# Designing a minibinder for a deazaflavin-dependent oxidoreductase

The target is a nitroreductase family deazaflavin-dependent oxidoreductase from Chloroflexota.

Target sequence: MRPMSASDELFLYLTTTGRKSGAPHQIEIWFVQHGACYYVVAERREQADWVKNILHTPRVRFSVGIRADQTSALPLTEAQARPLPADDPLAVTICALMDAKYDWSDGLIVELRPLEG

Starting binder sequence: QPPLTEDERRVRALALAALRLARTSVEGARREFSAIFRYYRHRASPGAMRIFFRLLREWHREFIGPQ

Modelled complex:
Amino acid sequence: MRPMSASDELFLYLTTTGRKSGAPHQIEIWFVQHGACYYVVAERREQADWVKNILHTPRVRFSVGIRADQTSALPLTEAQARPLPADDPLAVTICALMDAKYDWSDGLIVELRPLEG
Amino acid sequence: QPPLTEDERRVRALALAALRLARTSVEGARREFSAIFRYYRHRASPGAMRIFFRLLREWHREFIGPQ
């Protein structure tokens, strides 16, 4: 089967590094793709543990549509995570895309920029 | 409140079945919600998709937790 486009996938699986433990921490989250990047929205904003983890260790890994645990050989995409500033005009664009896909956009927007290589 | 349209009823029934499945299989429910989304995202009315997302959010909050 050919993979579906990212717009047809419901979930992104984000792995962050635990800020206290150093251990991987995976979440299942809604997302949109825009340009070269993926964007996720933290409903609990800065109170979310995964947000605290990325503020400590911005390098993350992710996969779209397929959980890493479901295949032992699933390649993960390495990325740099960055919360968007509240006043960033890009945040308006991402909210519109999230609203169009999920009818929801209320949270802190986090950019996942894949690393080259 | 206006009655549900045919497509709203269909999507609601499928999403409710997925939500009920979650009581015995969280992974099974995940697959069902994903399948409904993949098929209906571009085929169902906006009203039907609003019902779907309301039920999806209920499932996700109850069995996965807020993110």
């Amino acid at each position: 089967m050919r993979p579906m486009s990212a717009s047809d996938e419901l979930f992104l699986y984000l792995t962050t590094t635990g800020r206290k433990s150093g251990a991987p921490h995976q979440i299942e989250i809604w997302f949109v793709q825009h340009g070269a990047c993926y964007y996720v929205v933290a409903e609990r904003r800065e109170q979310a543990d995964w947000v605290k983890n990325i503020l400590h260790t911005p390098r993350v890994r992710f996969s779209v549509g397929i959980r890493a645990d479901q295949t032992s050989a699933l390649p993960l995409t390495e990325a740099q995570a960055r919360p968007l500033p509240a006043d960033d005009p890009l945040a308006v664009t991402i909210c519109a895309l999230m609203d169009a896909k999920y009818d929801w956009s209320d949270g802190l927007i986090v950019e996942l920029r894949p690393l080259e290589g | 409140q206006p009655p549900l349209t045919e497509d709203e009823r269909r999507v609601r029934a499928l999403a409710l079945a997925a939500l009920r499945l979650a009581r015995t299989s969280v992974e099974g429910a995940r697959r069902e919600f994903s399948a409904i989304f993949r098929y209906y995202r571009h085929r169902a009315s906006p009203g039907a998709m609003r019902i779907f997302f309301r039920l999806l959010r209920e499932w996700h909050r109850e069995f996965i937790g807020p993110q």

Every statement about binding here, like every structure, comes from a computed prediction and not from a measurement.

## The binder's contact helices and tail

Round 1 makes two mutations in the starting binder, F37R and F53M. Phe37, in helix 2, rests against target Asp8, Glu9, Leu10 and Lys101, while Phe53, in helix 3, meets target Trp30, Lys101 and Tyr102. The pair is predicted to be damaging, and the starting sequence remains the working design. The mutant cannot be placed reliably on the target, so its contacts are unknown. Replacing a well-surrounded aromatic ring with a charged group is a plausible cause, but neither mutation can be blamed alone.

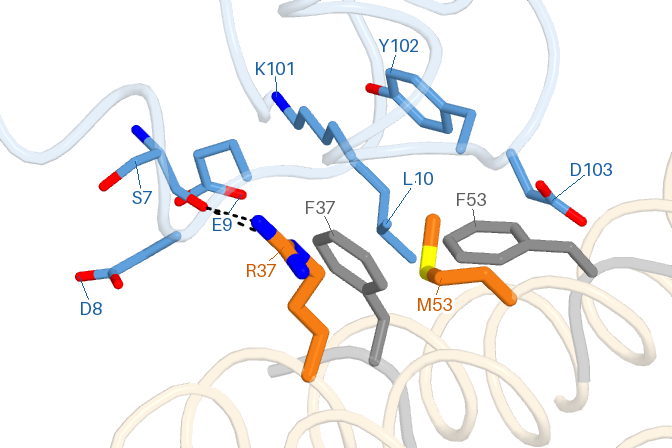
F37R and F53M near target Ser7 to Leu10 and Lys101 to Asp103, with old side chains in gray, new ones in orange and target residues in blue. In every panel, a dashed line is a polar contact in that particular model; the description keeps to bonds found in a majority of the models.

Round 2 tests E27S in helix 2, where the binder's Glu27 forms a hydrogen bond with target Gln70. The mutation is predicted to be tolerated, with no real change, and is not kept. Ser27 finds no lasting partner. Elsewhere, binder Arg30 reaches target Phe11 and binder Arg50 leaves target Asp103. The bond to Gln70 appears to contribute little.

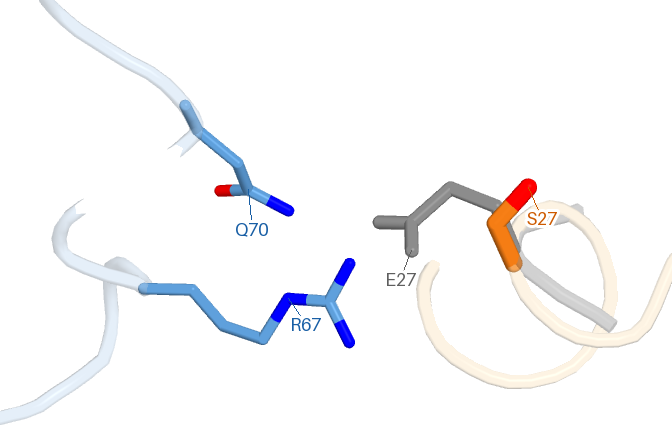
E27S with target Arg67 and Gln70.

Round 3 combines R50N and Q67R. Arg50 of helix 3 lies against target Asp103. Gln67, the binder's C-terminal residue, touches target Ile27 and Ile29 and makes a backbone hydrogen bond to target Trp50. The computed effect is damaging, so both are discarded. Asn50 has no stable contact, while the new arginine bonds to the target backbone at Glu28, Glu43 and Arg44. Binder Arg30 gains target Phe11, but binder Glu27 loses target Gln70, and binder His60 loses target Phe11 and Glu28. A rearranged tail may disturb the end of helix 3, although the two mutations are not separated.

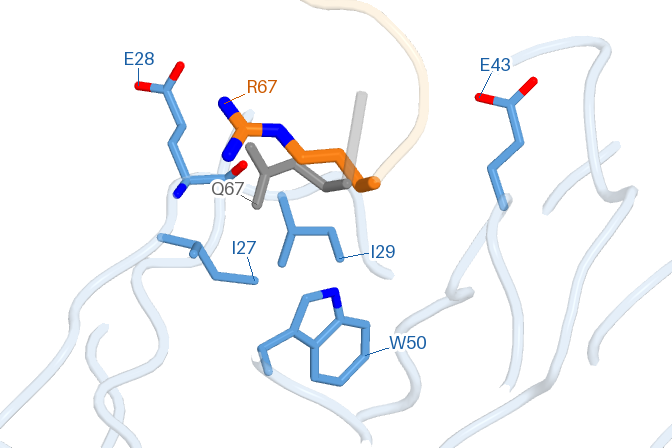
Q67R with target Ile27, Glu28, Ile29, Glu43 and Trp50.

Round 4 pairs R41M with W59H. Arg41 of helix 2 hydrogen-bonds to the backbone of target Ser7, and Trp59 of helix 3 leans on target Phe11. Together they are predicted to be damaging, and the working design stands. Met41 touches target Ser7 and Asp8 without the hydrogen bond, and His59 has no consistent contact. Binder Phe52 and Phe53 gain target Leu10, but binder His60 and Pro66 lose contacts. The cost could come from removing a hydrogen-bond donor, from shrinking an aromatic surface, or from both.

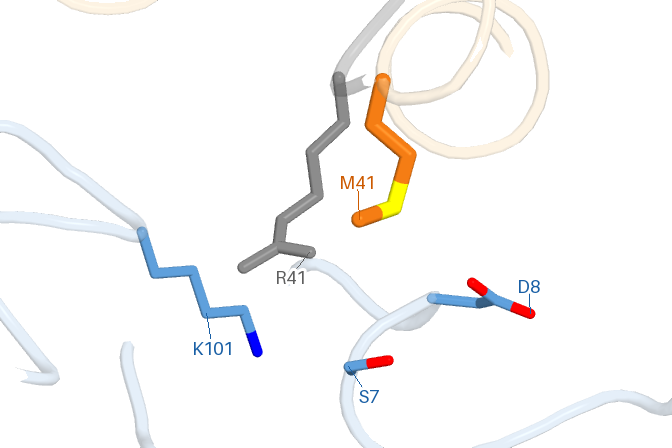
R41M with target Ser7, Asp8 and Lys101.

## The patch around target Tyr102 and Asp103

Round 5 makes the single mutation F53V, replacing the binder ring that contacts target Trp30, Lys101 and Tyr102. It is predicted to be advantageous, and the mutant becomes the working design. Of those partners, Val53 retains only Tyr102. Binder Phe52 now reaches target Leu10 and binder Arg30 reaches target Phe11, while binder Arg50 leaves target Asp103 and binder Arg41 approaches the similarly charged target Lys101. The phenyl ring may have been too bulky to let helix 3 settle. A side chain that touches many neighbors does not necessarily fit them well.

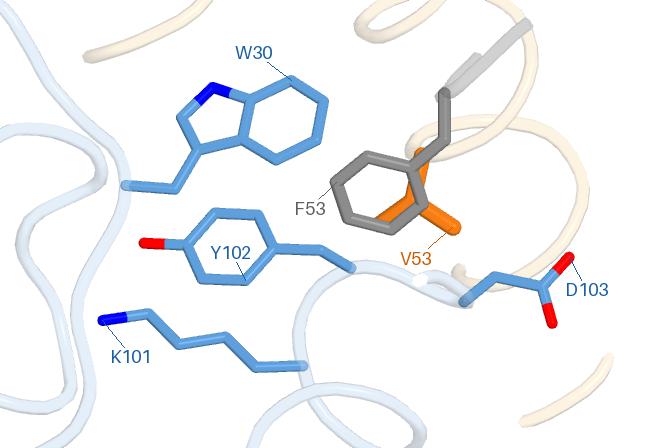
F53V with target Trp30, Lys101, Tyr102 and Asp103.

Round 6 introduces L16E and V53A. Leu16, in helix 1, has no regular contact with the target, and binder Val53 sits against target Tyr102. The prediction is advantageous, and both mutations are carried forward. Ala53 still meets Tyr102, and Glu16 stays off the interface. Binder Gln67 now rests on target Trp30 and forms backbone hydrogen bonds with Trp30 and Glu43, while binder Arg41 and His60 part from target Lys101 and Phe11, respectively. Further trimming at position 53 may improve the fit, but a contribution from Glu16 cannot be excluded.

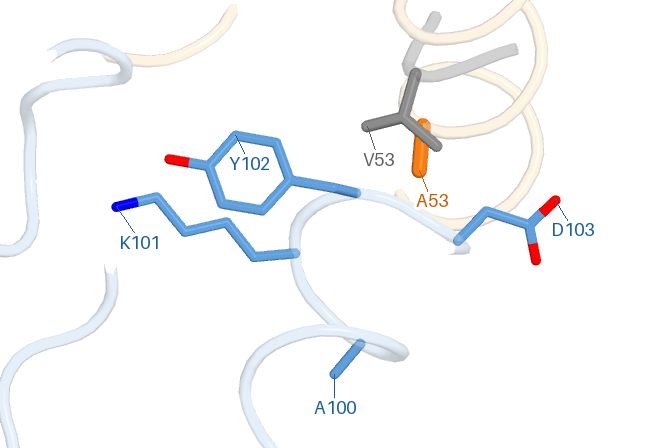
V53A with target Ala100, Lys101, Tyr102 and Asp103.

In round 7, R54E reverses the charge of a helix 3 residue that only grazes target Asp103. This is predicted to be damaging, and Arg54 stays. Glu54 places its carboxylate near that of Asp103. Binder Leu56 gains target Trp30 and binder Arg57 bonds to the backbone of target Tyr102, evidently without compensating. Charges act at a distance, so turning attraction into repulsion probably matters even where direct contact is slight.

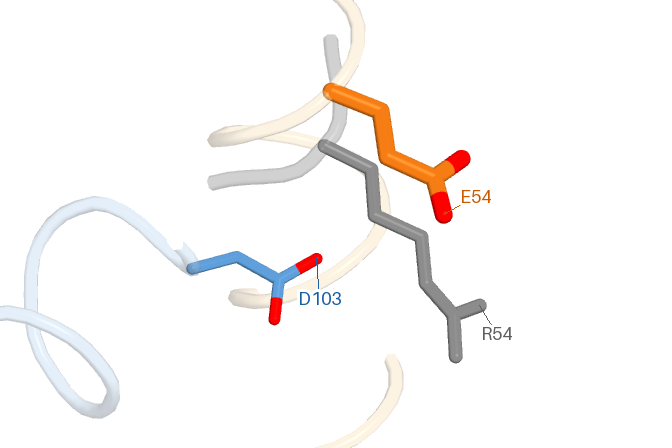
R54E with target Asp103.

Round 8 tries A53L, enlarging the binder side chain that faces target Tyr102. The modelled outcome is damaging, so the working design keeps alanine. Leu53 still touches Tyr102, and some contacts appear, including binder Leu56 with target Trp30. However, binder Phe52, Leu56 and Arg57 lose target Leu10, Tyr102 and Trp104, respectively. Taken with the phenylalanine and valine variants, this suggests that bulk at position 53 pushes neighboring residues off their preferred partners.

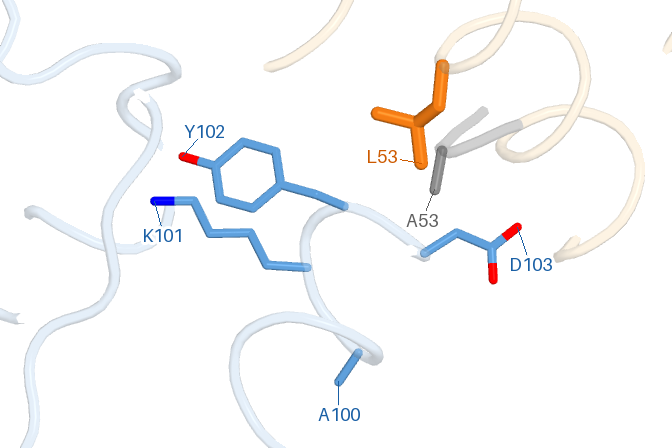
A53L with target Ala100, Lys101, Tyr102 and Asp103.

## The surface of target Trp30 and Trp104

Round 9 makes R57K in helix 3, where Arg57 lies along target Trp30 and Trp104. The exchange is predicted to be tolerated, leaving binding about level, and is not adopted. Lys57 keeps Trp30 and trades Trp104 for target Asp103, forming a salt bridge with it and a hydrogen bond to its backbone. Either long, positive side chain seems to suit a site with aromatic rings beside an acid.

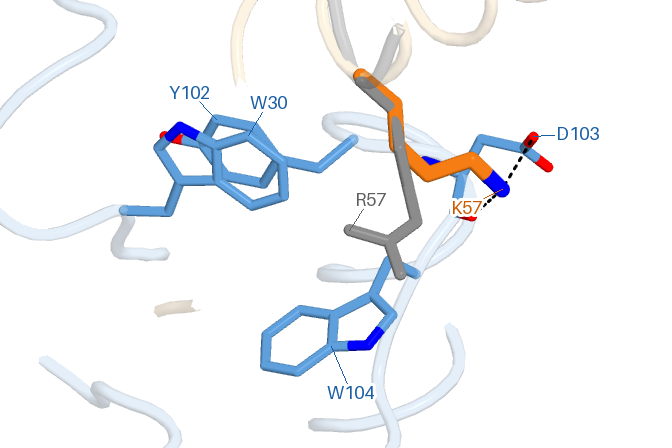
R57K with target Trp30, Tyr102, Asp103 and Trp104.

Round 10 replaces the same arginine, in contact with target Trp30 and Trp104, through R57V. The predicted effect is severely damaging, and the mutation is dropped. Val57 touches only Trp30, and a salt bridge gained between binder Arg61 and target Glu43 does not make up the difference. Valine lacks the reach and charge that arginine and lysine share, which likely explains the loss. Its branched side chain is also less favorable in a helix.

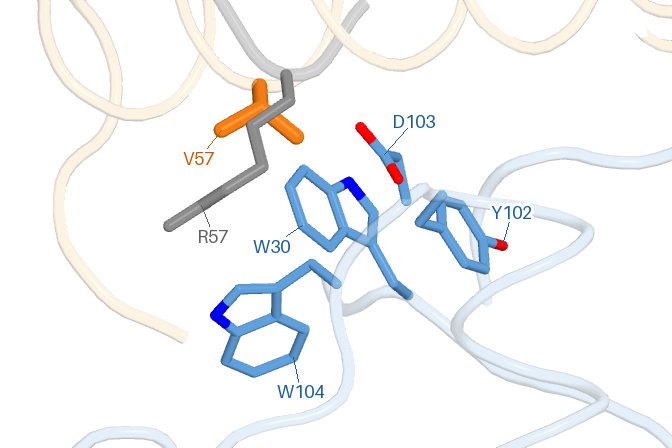
R57V with target Trp30, Tyr102, Asp103 and Trp104.

Round 11 alters the binder's tail with Q67M. Gln67 contacts target Trp30 and Trp104, hydrogen-bonds to the Trp30 backbone, and uses its own backbone to bond with target Glu43. Methionine is predicted to be tolerated but neutral, so glutamine remains. Met67 loses the bond to Trp30, yet keeps both tryptophans and the backbone pairing with Glu43, and adds target Ile29. Extra nonpolar contact may offset the lost polar bonding.

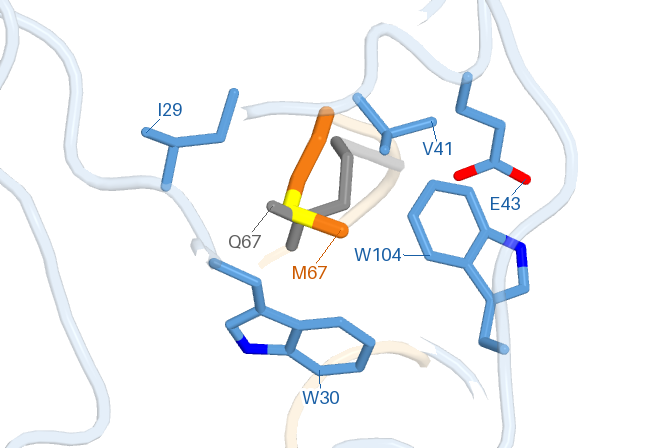
Q67M with target Ile29, Trp30, Val41, Glu43 and Trp104.

## The target's N-terminal segment, Glu28 and the periphery

Round 12 tests R38K in helix 2, where Arg38 touches target Asp8 and forms a salt bridge with target Glu9. Computed binding is essentially unchanged, so the mutation is tolerated, though not retained. Lys38 preserves the salt bridge and gives up Asp8. The charge pairing appears to matter more than the shape of the group that supplies it.

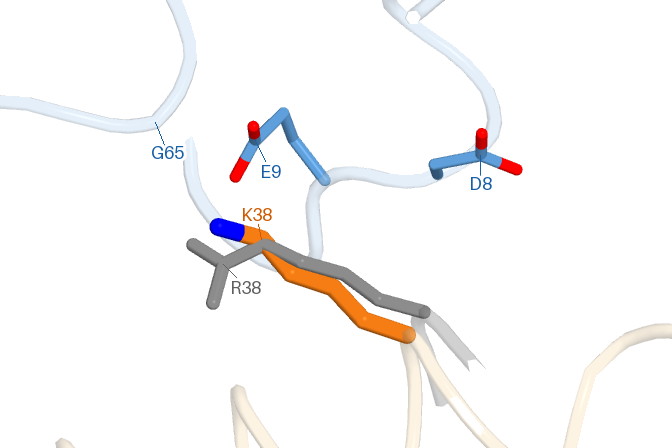
R38K with target Asp8, Glu9 and Gly65.

In round 13, T24E changes a helix 1 residue with no persistent partner on the target. It is predicted to be tolerated, with neither gain nor loss, and the working design is unchanged. Glu24 also makes no lasting contact, although binder Gln67 picks up target Ile29. The position probably lies too far from the target for its charge to count.

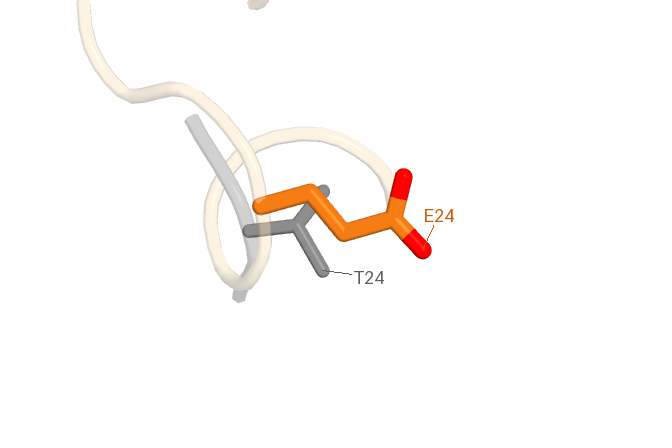
T24E, with no target residue near enough to be drawn.

Round 14 makes R30Q in helix 2. Binder Arg30 lies against target Phe11 and Glu28, forms a salt bridge with Glu28, and sits close to the target's positive Arg67. The mutation is predicted to be damaging and is set aside. Gln30 keeps Phe11 and hydrogen-bonds to target Tyr13, but loses Glu28. Binder Leu56 and Arg57 also gain contacts. The salt bridge seems to be worth more than these additions and the relief of repulsion together.

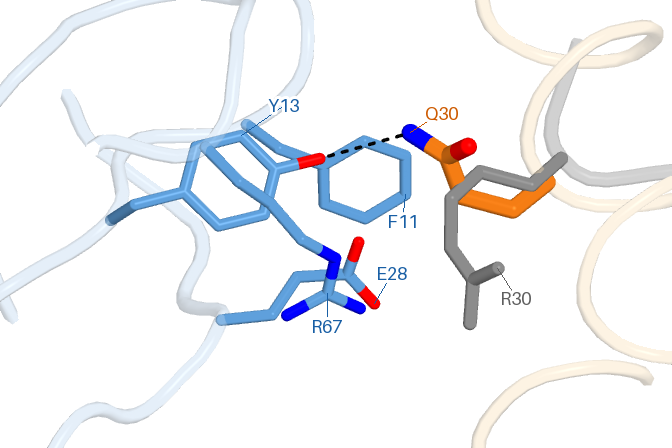
R30Q with target Phe11, Tyr13, Glu28 and Arg67.

Round 15 combines F33V in helix 2 with F52H in helix 3. Phe33 only brushes target Leu10, whereas Phe52 rests against it. In the prediction the combination is damaging, and both phenylalanines stay. The roles reverse in the mutant, with Val33 contacting Leu10 and His52 scarcely reaching it. Polar histidine is likely a poorer partner for leucine, though losing the Phe33 ring could also loosen the binder's own core.

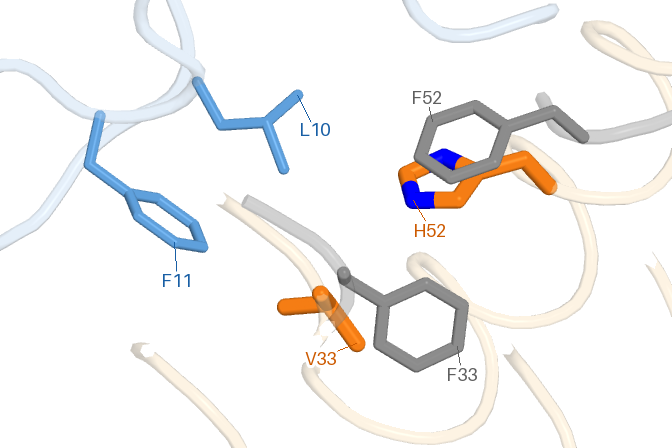
F52H and F33V with target Leu10 and Phe11.

Round 16 applies R54Y to the helix 3 arginine at the fringe of target Asp103. Tyrosine here is predicted to be damaging and is not carried forward. Tyr54 makes no sustained contact, and binder Pro66 loses target Glu43. Since both an acidic and a neutral replacement fare worse, the positive charge of Arg54 may be useful in itself.

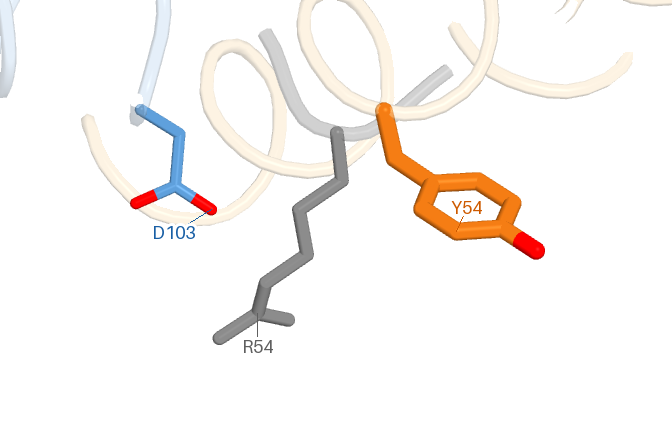
R54Y with target Asp103.

Round 17 tests R30K, replacing the binder arginine that touches target Phe11 and pairs with target Glu28 near target Arg67. The mutation is predicted to be advantageous and joins the working design. Lys30 has the same partners, including the salt bridge and the nearby like charge, so the contacts do not explain the gain. The comparison with glutamine does support keeping a positive charge here.

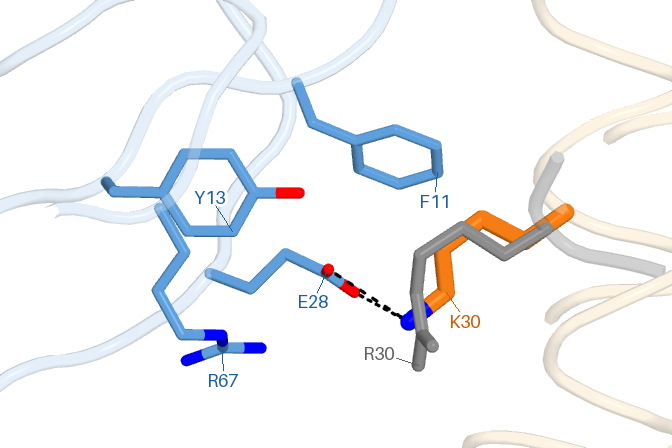
R30K with target Phe11, Tyr13, Glu28 and Arg67.

Round 18 makes H42R in the loop after helix 2. Binder His42 hydrogen-bonds to target Arg2 and Asp8 and also lies against Arg2. Arginine is predicted to be tolerated, with no appreciable difference, so histidine is retained. Arg42 forms a salt bridge with Asp8 but loses Arg2, and the two effects may roughly cancel.

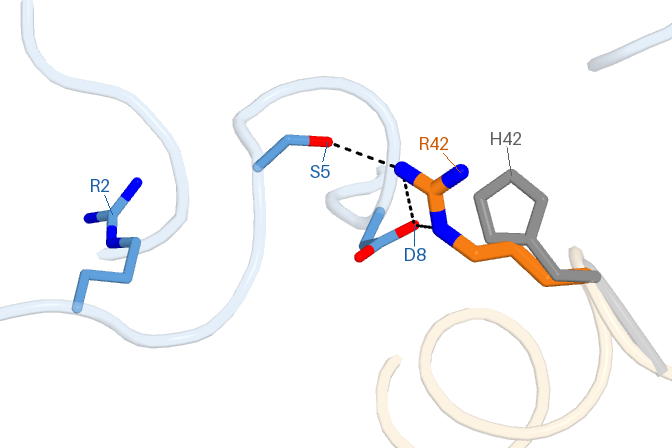
H42R with target Arg2, Ser5 and Asp8.

## The interface as a whole

The best design is the working design from round 17. It differs from the start by L16E, R30K and F53A, has a confidently modelled interface, and is predicted to bind far better.

Final binder sequence: QPPLTEDERRVRALAEAALRLARTSVEGAKREFSAIFRYYRHRASPGAMRIFARLLREWHREFIGPQ

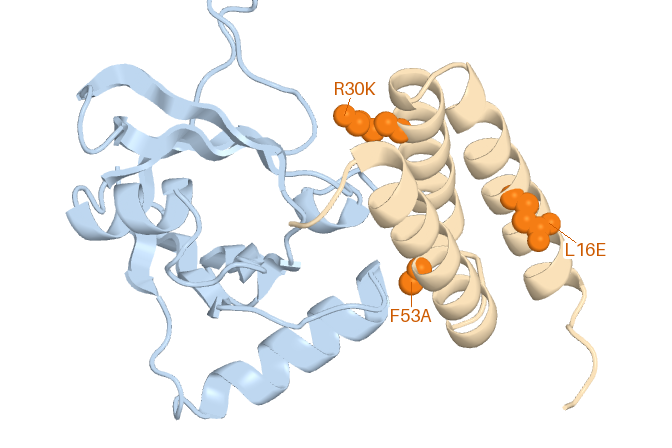
The whole final complex, with the target in pale blue, the binder in pale orange and the side chains that differ from the start as orange spheres.

The predictions favor a nonpolar center bordered by positive side chains. In the center, binder Phe37, Phe52 and Leu56 gather around target Leu10, and binder Trp59 meets target Phe11. Polar or charged replacements at 37, 52 and 59 all occur in variants predicted to be damaging, though always alongside a second mutation, so their individual importance is inferred.

Around this center, binder positions 30, 38, 54 and 57 face target Glu28, Glu9 and, for the last two, Asp103. Lysine is favored at 30 and arginine at 54, while either serves at 38 and 57. Binder Arg41 and Arg61 add salt bridges to target Asp8 and Glu43. The tail accepts glutamine or methionine at 67, against target Trp30 and Trp104, and binder positions 24, 27 and 42 tolerate the replacements tried.

The predictions argue against removing the positive charge at binder position 30 or 54, and most strongly against a short, uncharged residue at 57. At position 53, opposite target Tyr102, they disfavor bulk and favor a small side chain such as alanine.